# Designing an antibody Fv against prostate and testis expressed protein 2

An arginine stands out on this face of marsupial prostate and testis expressed protein 2, a positive charge in a site rich in aromatic rings. The binder is an antibody Fv. All structures, and every reported gain or loss in binding, are computational estimates rather than measurements.

Target: MDKMFLLGLSLFCLLQGGEPKLGKRTKEIVCSTCEIFKKGSCLEGEGACITKVYKGCRSQSFYTYSKEIEGWGYTHAKLECVEKCGEPVVFHPWYRLVNICCSNKNQCNMGYSLA

Starting Fv: VH: EVQLVESGGGLVQPGGSLRLSCAASGFTFSKSWMSWVRQAPGKGPEWVANIFPKGKKTHYVDSVKGRFTISRDNAKNSLYLQMNSLRAEDTAVYYCAREKVPSGAFDYWGQGTLVTVSS VL: DIQMTQSPSSLSASVGDRVTVTCRASEFIFLFLNWYQQKPGKAPKVLIYAASRLQSGVPSRFSGSGSGTDFTLTISSLQPEDFATYYCQQDLRFPYTFGQGTKLEIK

Computed backbone of the complex, before any changes:
Amino acid sequence: MDKMFLLGLSLFCLLQGGEPKLGKRTKEIVCSTCEIFKKGSCLEGEGACITKVYKGCRSQSFYTYSKEIEGWGYTHAKLECVEKCGEPVVFHPWYRLVNICCSNKNQCNMGYSLA
Amino acid sequence: EVQLVESGGGLVQPGGSLRLSCAASGFTFSKSWMSWVRQAPGKGPEWVANIFPKGKKTHYVDSVKGRFTISRDNAKNSLYLQMNSLRAEDTAVYYCAREKVPSGAFDYWGQGTLVTVSS
Amino acid sequence: DIQMTQSPSSLSASVGDRVTVTCRASEFIFLFLNWYQQKPGKAPKVLIYAASRLQSGVPSRFSGSGSGTDFTLTISSLQPEDFATYYCQQDLRFPYTFGQGTKLEIK
Repeated sequence: MDKMFLLGLSLFCLLQGGEPKLGKRTKEIVCSTCEIFKKGSCLEGEGACITKVYKGCRSQSFYTYSKEIEGWGYTHAKLECVEKCGEPVVFHPWYRLVNICCSNKNQCNMGYSLA
Repeated sequence: EVQLVESGGGLVQPGGSLRLSCAASGFTFSKSWMSWVRQAPGKGPEWVANIFPKGKKTHYVDSVKGRFTISRDNAKNSLYLQMNSLRAEDTAVYYCAREKVPSGAFDYWGQGTLVTVSS
Repeated sequence: DIQMTQSPSSLSASVGDRVTVTCRASEFIFLFLNWYQQKPGKAPKVLIYAASRLQSGVPSRFSGSGSGTDFTLTISSLQPEDFATYYCQQDLRFPYTFGQGTKLEIK
């Protein structure tokens, strides 16, 4: 909600030595946090964090090698606030990460599991 | 510079056998997933097999299972493909390829070696 | 097996044209799609990996987009050296599979 910045804006103006940037507001967004998000729910580490809209929320999906399925299988996602989204896909020898970021609404990162 | 050099191709009769070799240099071979990819005349590439860095895990396209064996010798920086019970449809240029670690994309390919299976 | 279907099979274009090639996977492959260029007598060369990531040394006129099942390779301003055959390939599940190719010819 845009009104969450009102207190921060007032303090920011005072700290800038009386040269306020009228109308300058940095929107905040609430992101979901979760260490193990699977099947639409958080199994471990459920919470929330506040960050700026220009930084955003992230859903980081984990894919691991599986001989059983003969490929790379989705296991879970990590939900978090981020400074930057990072690379869309990150490859490791035994796992892959898919990073999806959003800032369009509060807790948007809960809805971006691709598996 | 990364180099992959295939050898061992040639003309063989149906039911015969051939062993392809690939000499690797310019990278840490023992840490790379390696593949064989073939391309029949006038057709697109077909992935044939791959092998994990330590050699314990292999995967094959169904059409070659039981006939082809991929192997590696990390001490010699070499990749191999033993091809048995060859068929006319195995006729192709065979490429040694490095998987872009950690990816299944093939970022380096050799020049290829031609295998022709005909009477 | 995941089948990869490319469209069109061939196209003709002029230098300077914007060209698009499409690739459809028979299953959801997320972002695990690669694009290759192949010229006659040579091995394929990777252009794009992870659907949209440009391989080092590849000109920025090449770009990839899409996710899930539908993917596009775009050449923003065609150059003489871009006349080749282009292949998509999925690397989510074994066997890794290629599309049948799109041949780009000079008009």

Binder residues carry H: or L: for the heavy or light chain, numbered sequentially along each chain; target residues have no prefix. The arginine, Arg96, initially forms a salt bridge with L:Asp91. Each mutant is built on and compared with the baseline, the best design so far.

1. With H:H59Q and H:G104D introduced, predicted affinity falls. H:His59 in CDR-H2 hydrogen-bonds to Tyr65 and lies against it, while H:Gly104 in CDR-H3 grazes Arg96. Glutamine can hydrogen-bond but has no ring, and aspartate, though opposite in charge to arginine, needs more room than glycine. The mutant cannot be placed reliably on the target, so its contacts are unknown and these explanations are inferences.

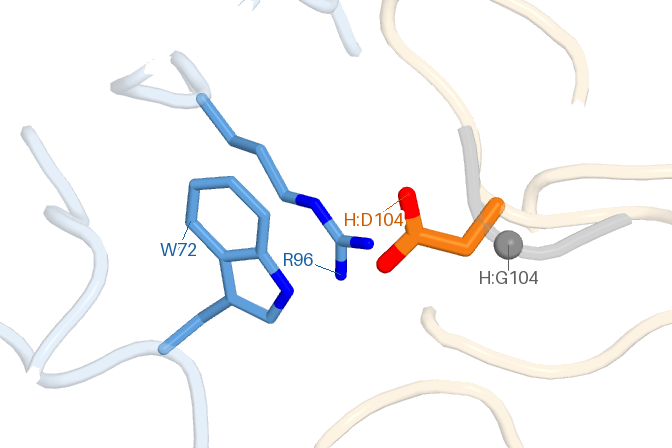
H:G104D overlaid on the baseline pose near Trp72 and Arg96, with the old side chain gray, the new one orange and target residues blue. Each close-up shows one of several predicted models, with close polar atoms joined by dashes; some don't hold up in repeat predictions, and the text doesn't count them.

2. Following H:P102Y and L:R93Y, modelled binding is greatly reduced. H:Pro102 in CDR-H3 nestles against Phe91, His92 and Pro93; L:Arg93 in CDR-L3 only skims Ile69, Glu70 and Gly71. No dependable complex emerges. Losing the compact, rigid proline may unsettle its loop, although the second tyrosine could also contribute.

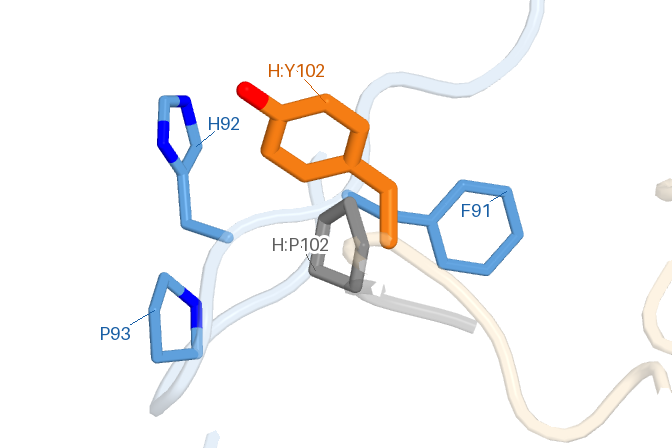
H:P102Y overlaid on the baseline pose beside Phe91, His92 and Pro93.

3. In the presence of L:Y49V and L:L92F, computed binding appears sharply diminished. The framework residue L:Tyr49 brushes Phe91. L:Leu92 in CDR-L3 rests on Trp72, and their backbones share a hydrogen bond. Phenylalanine keeps the hydrophobic character but may fit poorly where main chains approach so closely, while valine shortens the reach toward Phe91. The mutant's position is uncertain.

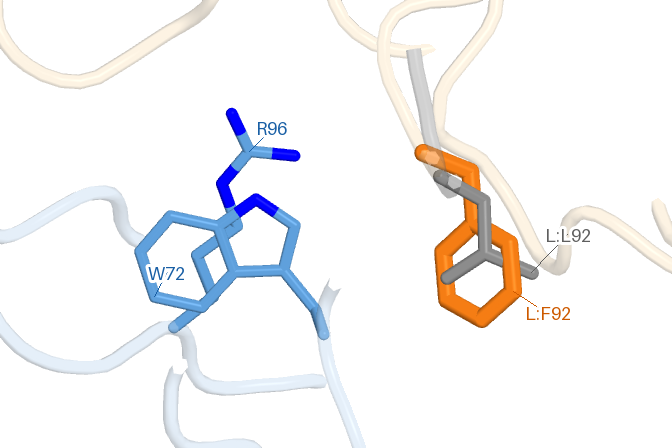
L:L92F with Trp72 and Arg96.

4. The modelled interface after H:W33L, H:S103W and L:L92F is plausibly much less stable. H:Trp33 in CDR-H1 contacts Trp72, and H:Ser103 in CDR-H3 contacts Phe91. The changes remove a broad ring from one position and add rings at two others, perhaps leaving both a gap and crowding. Again no reliable pose results. L:L92F recurs here, but its companions prevent singling it out.

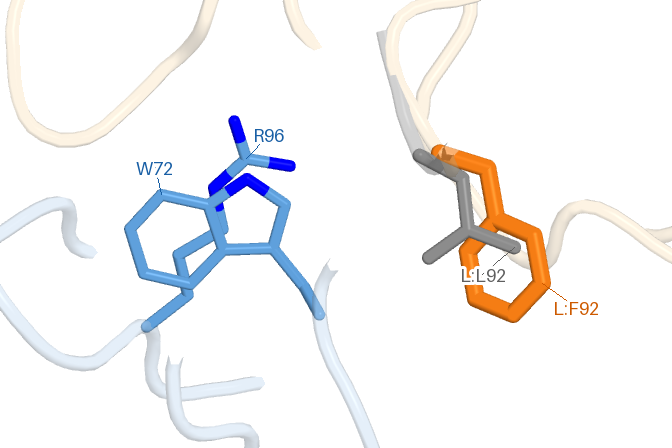
L:L92F overlaid on the baseline pose near Trp72 and Arg96.

5. With H:G104N, L:Y49F and L:F94W introduced, predicted affinity falls steeply. L:Phe94 in CDR-L3 lies over Glu70 and Gly71, with a main-chain hydrogen bond to Glu70 that a larger ring might displace. L:Tyr49 loses only its hydroxyl, and H:Gly104 again acquires a side chain near Arg96. The changes look modest, yet no binding arrangement is well supported.

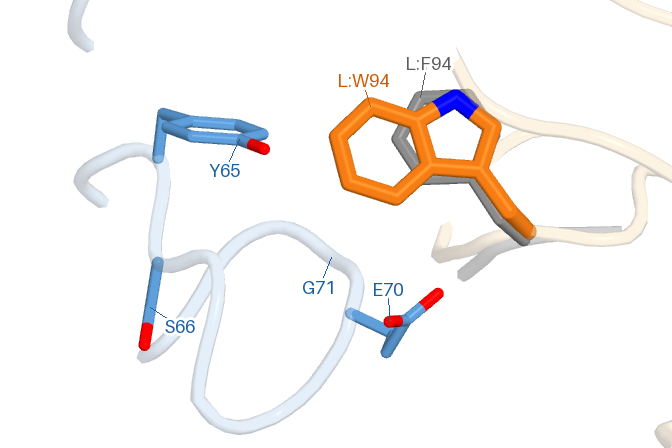
L:F94W overlaid on the baseline pose among Tyr65, Ser66, Glu70 and Gly71.

6. Following H:F52I and H:S103R, computed binding is strongly reduced. H:Phe52 in CDR-H2 meets Tyr65 ring to ring, a contact that branched isoleucine may not reproduce. Arginine, like the earlier tryptophan, is far larger than the serine beside Phe91, suggesting limited space there. The mutant finds no settled position.

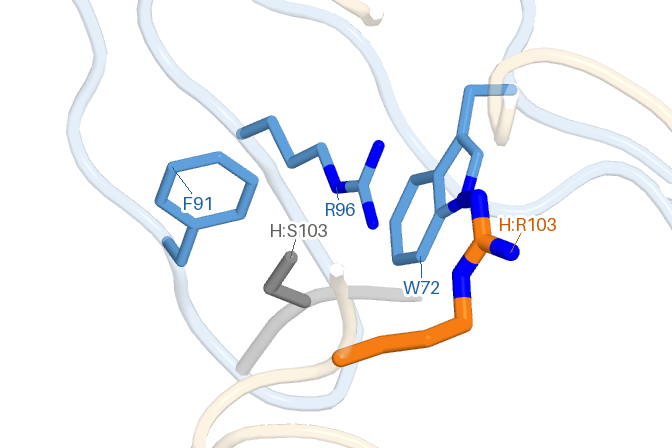
H:S103R with Trp72, Phe91 and Arg96.

7. In the presence of H:F52W and H:P102T, predicted binding appears greatly diminished, and the pose is unresolved. Tryptophan preserves an aromatic face for Tyr65 but enlarges it. Threonine is close to proline in size but lacks its backbone constraint. Read with mutants 2 and 6, this suggests that shape matters at these positions, though neither is tested alone.

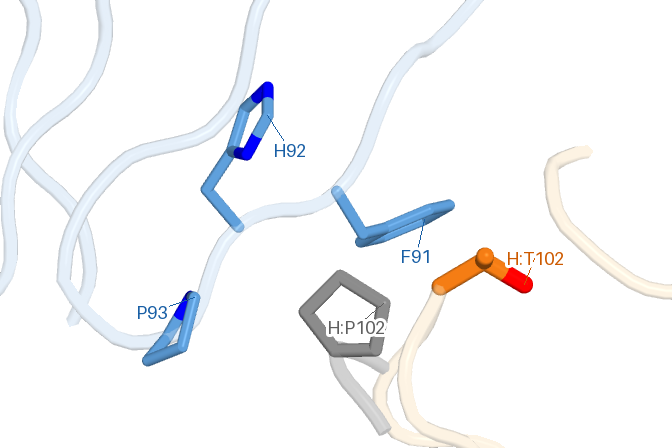
H:P102T overlaid on the baseline pose beside Phe91, His92 and Pro93.

8. The computed interface after L:F30L and L:F32V is plausibly far less stable. In CDR-L1, L:Phe30 covers Tyr63 and Leu114, while L:Phe32 spans Tyr63, Arg96 and Val98. Smaller aliphatic side chains probably cannot cover this broad patch or offer the arginine a flat face. No trustworthy pose remains.

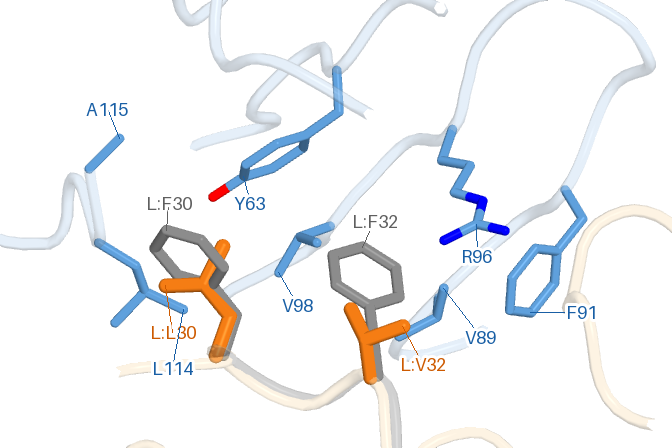
L:F32V and L:F30L overlaid on the baseline pose near Tyr63, Val89, Phe91, Arg96, Val98 and Leu114.

9. With L:L92D and L:Y96V introduced, modelled affinity drops sharply and placement is uncertain. Aspartate puts a charge where leucine lies against Trp72, and valine removes a CDR-L3 ring that lightly touches Trp72 and Arg96. Since mutants with phenylalanine at L:92 also fare badly, the position may require leucine's shape as well as its hydrophobicity.

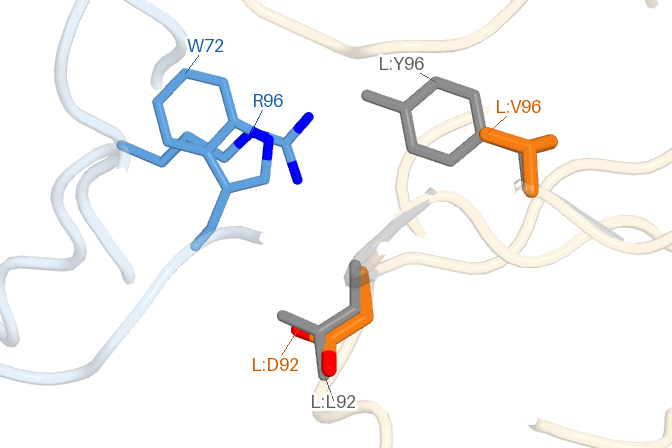
L:L92D and L:Y96V overlaid on the baseline pose near Trp72 and Arg96.

10. Following H:T58W, H:G104E and L:A50I, predicted binding is heavily reduced. H:Thr58 in CDR-H2 is peripheral, just reaching Lys67, whereas L:Ala50 in CDR-L2 sits against Val89 and Phe91. Every change adds bulk, and no convincing complex forms. Aspartate, asparagine and glutamate at H:104 all accompany losses, consistent with a need for glycine's small size or flexibility.

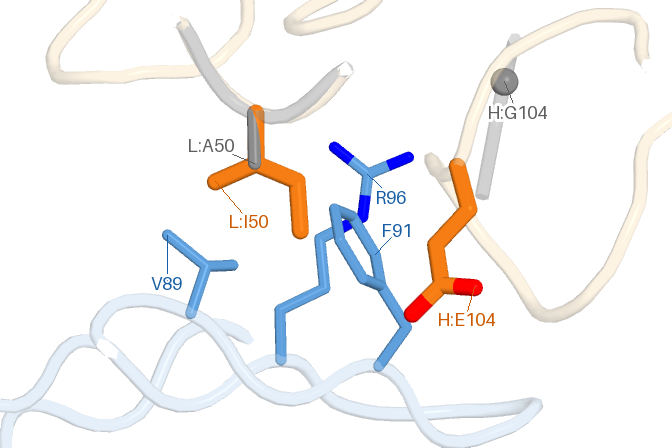
L:A50I and H:G104E overlaid on the baseline pose near Val89, Phe91 and Arg96.

11. In the presence of H:S32A and H:K57V, computed binding appears greatly enhanced. Position H:32 in CDR-H1 has no persistent target contact before or after. In CDR-H2, valine takes over lysine's contact with Tyr65, where a short, uncharged side chain may sit more easily than a long, flexible one. H:Trp33 also shifts from Trp72 to Pro93. These small differences do not fully explain the gain or show which change causes it. Both enter the baseline.

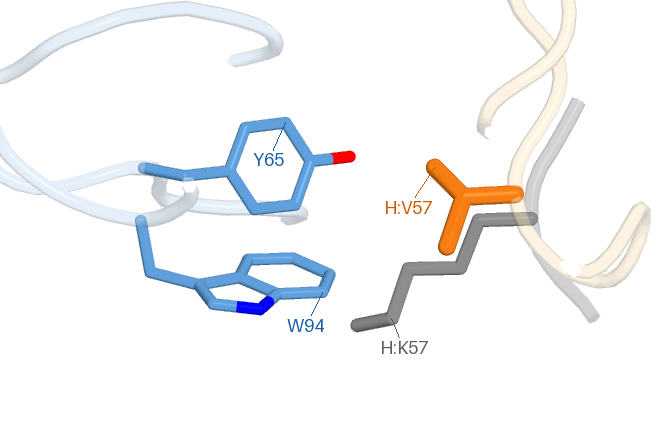
H:K57V with Tyr65 and Trp94.

12. The modelled interface after L:L31S, L:F32H and L:F94Y is plausibly much less stable. L:Leu31 in CDR-L1 contacts Val89, and L:Phe32 now reaches Phe91 as well as its earlier partners. Serine and histidine shrink this hydrophobic surface and make it more polar, a likely cost. Tyrosine, like tryptophan before it, enlarges L:Phe94 beside Glu70. The resulting pose is unreliable.

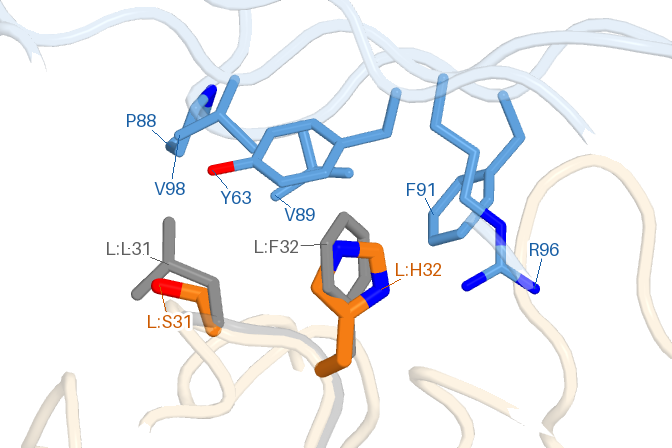
L:F32H and L:L31S overlaid on the baseline pose near Tyr63, Pro88, Val89, Phe91, Arg96 and Val98.

13. With H:D107R, L:R53I and L:D91S introduced, predicted affinity rises substantially. Position H:107 in CDR-H3 makes no lasting target contact in either form. In CDR-L2, L:Arg53 gives up a salt bridge to Glu87, and isoleucine settles against Val89. In CDR-L3, L:Ser91 loses the salt bridge to Arg96 but retains the backbone hydrogen bond. H:Pro102 gains contact with Trp72 and a backbone hydrogen bond to Arg96, while L:Leu31 reaches Val98. Charged groups are costly to strip of water, so closer packing may outweigh the lost ion pairs. All three changes join the baseline, their separate contributions unknown.

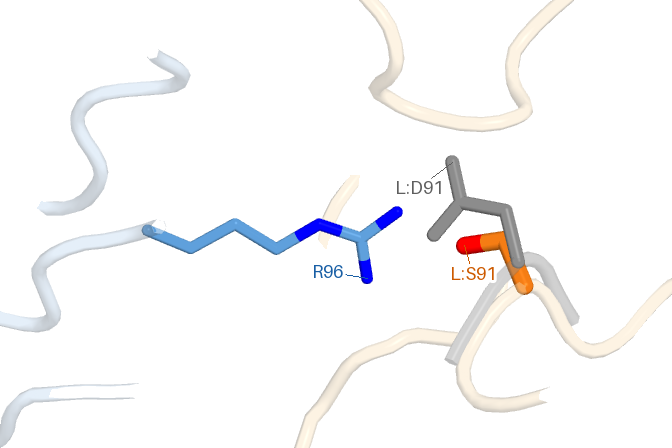
L:D91S with Arg96.

14. Following H:H59W and H:V101M, computed binding is greatly reduced, with no well-defined pose. H:His59 hydrogen-bonds to Tyr65 and now also touches Glu70; H:Val101 in CDR-H3 lies against Phe91. Both replacements are larger and may disturb the fit. Together with the glutamine mutant, this hints that histidine's small polar ring suits H:59.

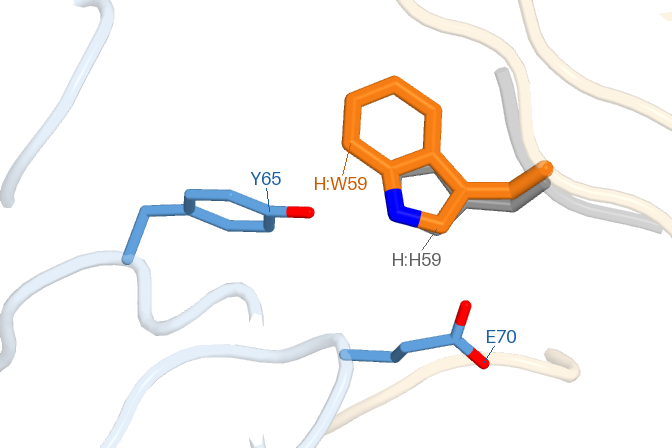
H:H59W overlaid on the baseline pose beside Tyr65 and Glu70.

The best design is mutant 13, which carries H:S32A, H:K57V, H:D107R, L:R53I and L:D91S. It is predicted to bind far better than the starting Fv, and its interface is modelled with confidence.

Final Fv: VH: EVQLVESGGGLVQPGGSLRLSCAASGFTFSKAWMSWVRQAPGKGPEWVANIFPKGKVTHYVDSVKGRFTISRDNAKNSLYLQMNSLRAEDTAVYYCAREKVPSGAFRYWGQGTLVTVSS VL: DIQMTQSPSSLSASVGDRVTVTCRASEFIFLFLNWYQQKPGKAPKVLIYAASILQSGVPSRFSGSGSGTDFTLTISSLQPEDFATYYCQQSLRFPYTFGQGTKLEIK

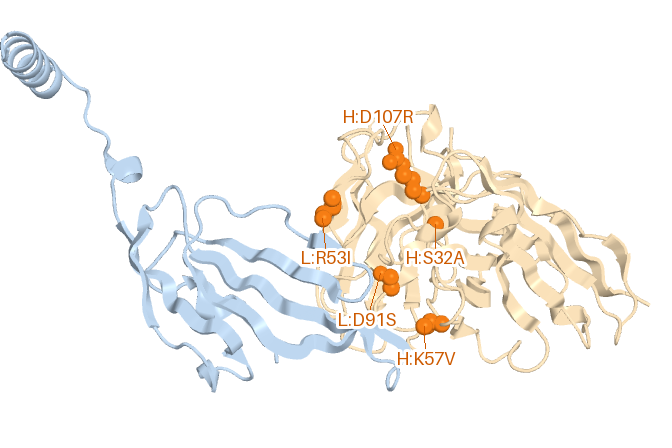
The final complex, with the target pale blue, the binder pale orange and side chains that differ from the start as orange spheres.

For this target, the predictions favor close, largely hydrophobic packing supported by backbone hydrogen bonds. Arg96 is held by the main chains of L:Ser91 and H:Pro102 and the ring of L:Phe32, without the original salt bridge. The patch of Tyr63, Val89, Val98 and Leu114 suits phenylalanines at L:30 and L:32, with aliphatic residues at L:31, L:50 and L:53. Tyr65 pairs with H:Phe52 and the hydrogen-bonding H:His59, while L:Leu92 and L:Phe94 bond backbone to backbone with Trp72 and Glu70. Around Phe91, the models favor a compact CDR-H3 with valine, proline, serine and glycine at H:101 to H:104. They argue against adding bulk to that loop, resizing the contacting rings, or placing polar groups on the hydrophobic patch. Because every mutant combines changes, these remain preferences inferred from groups of substitutions.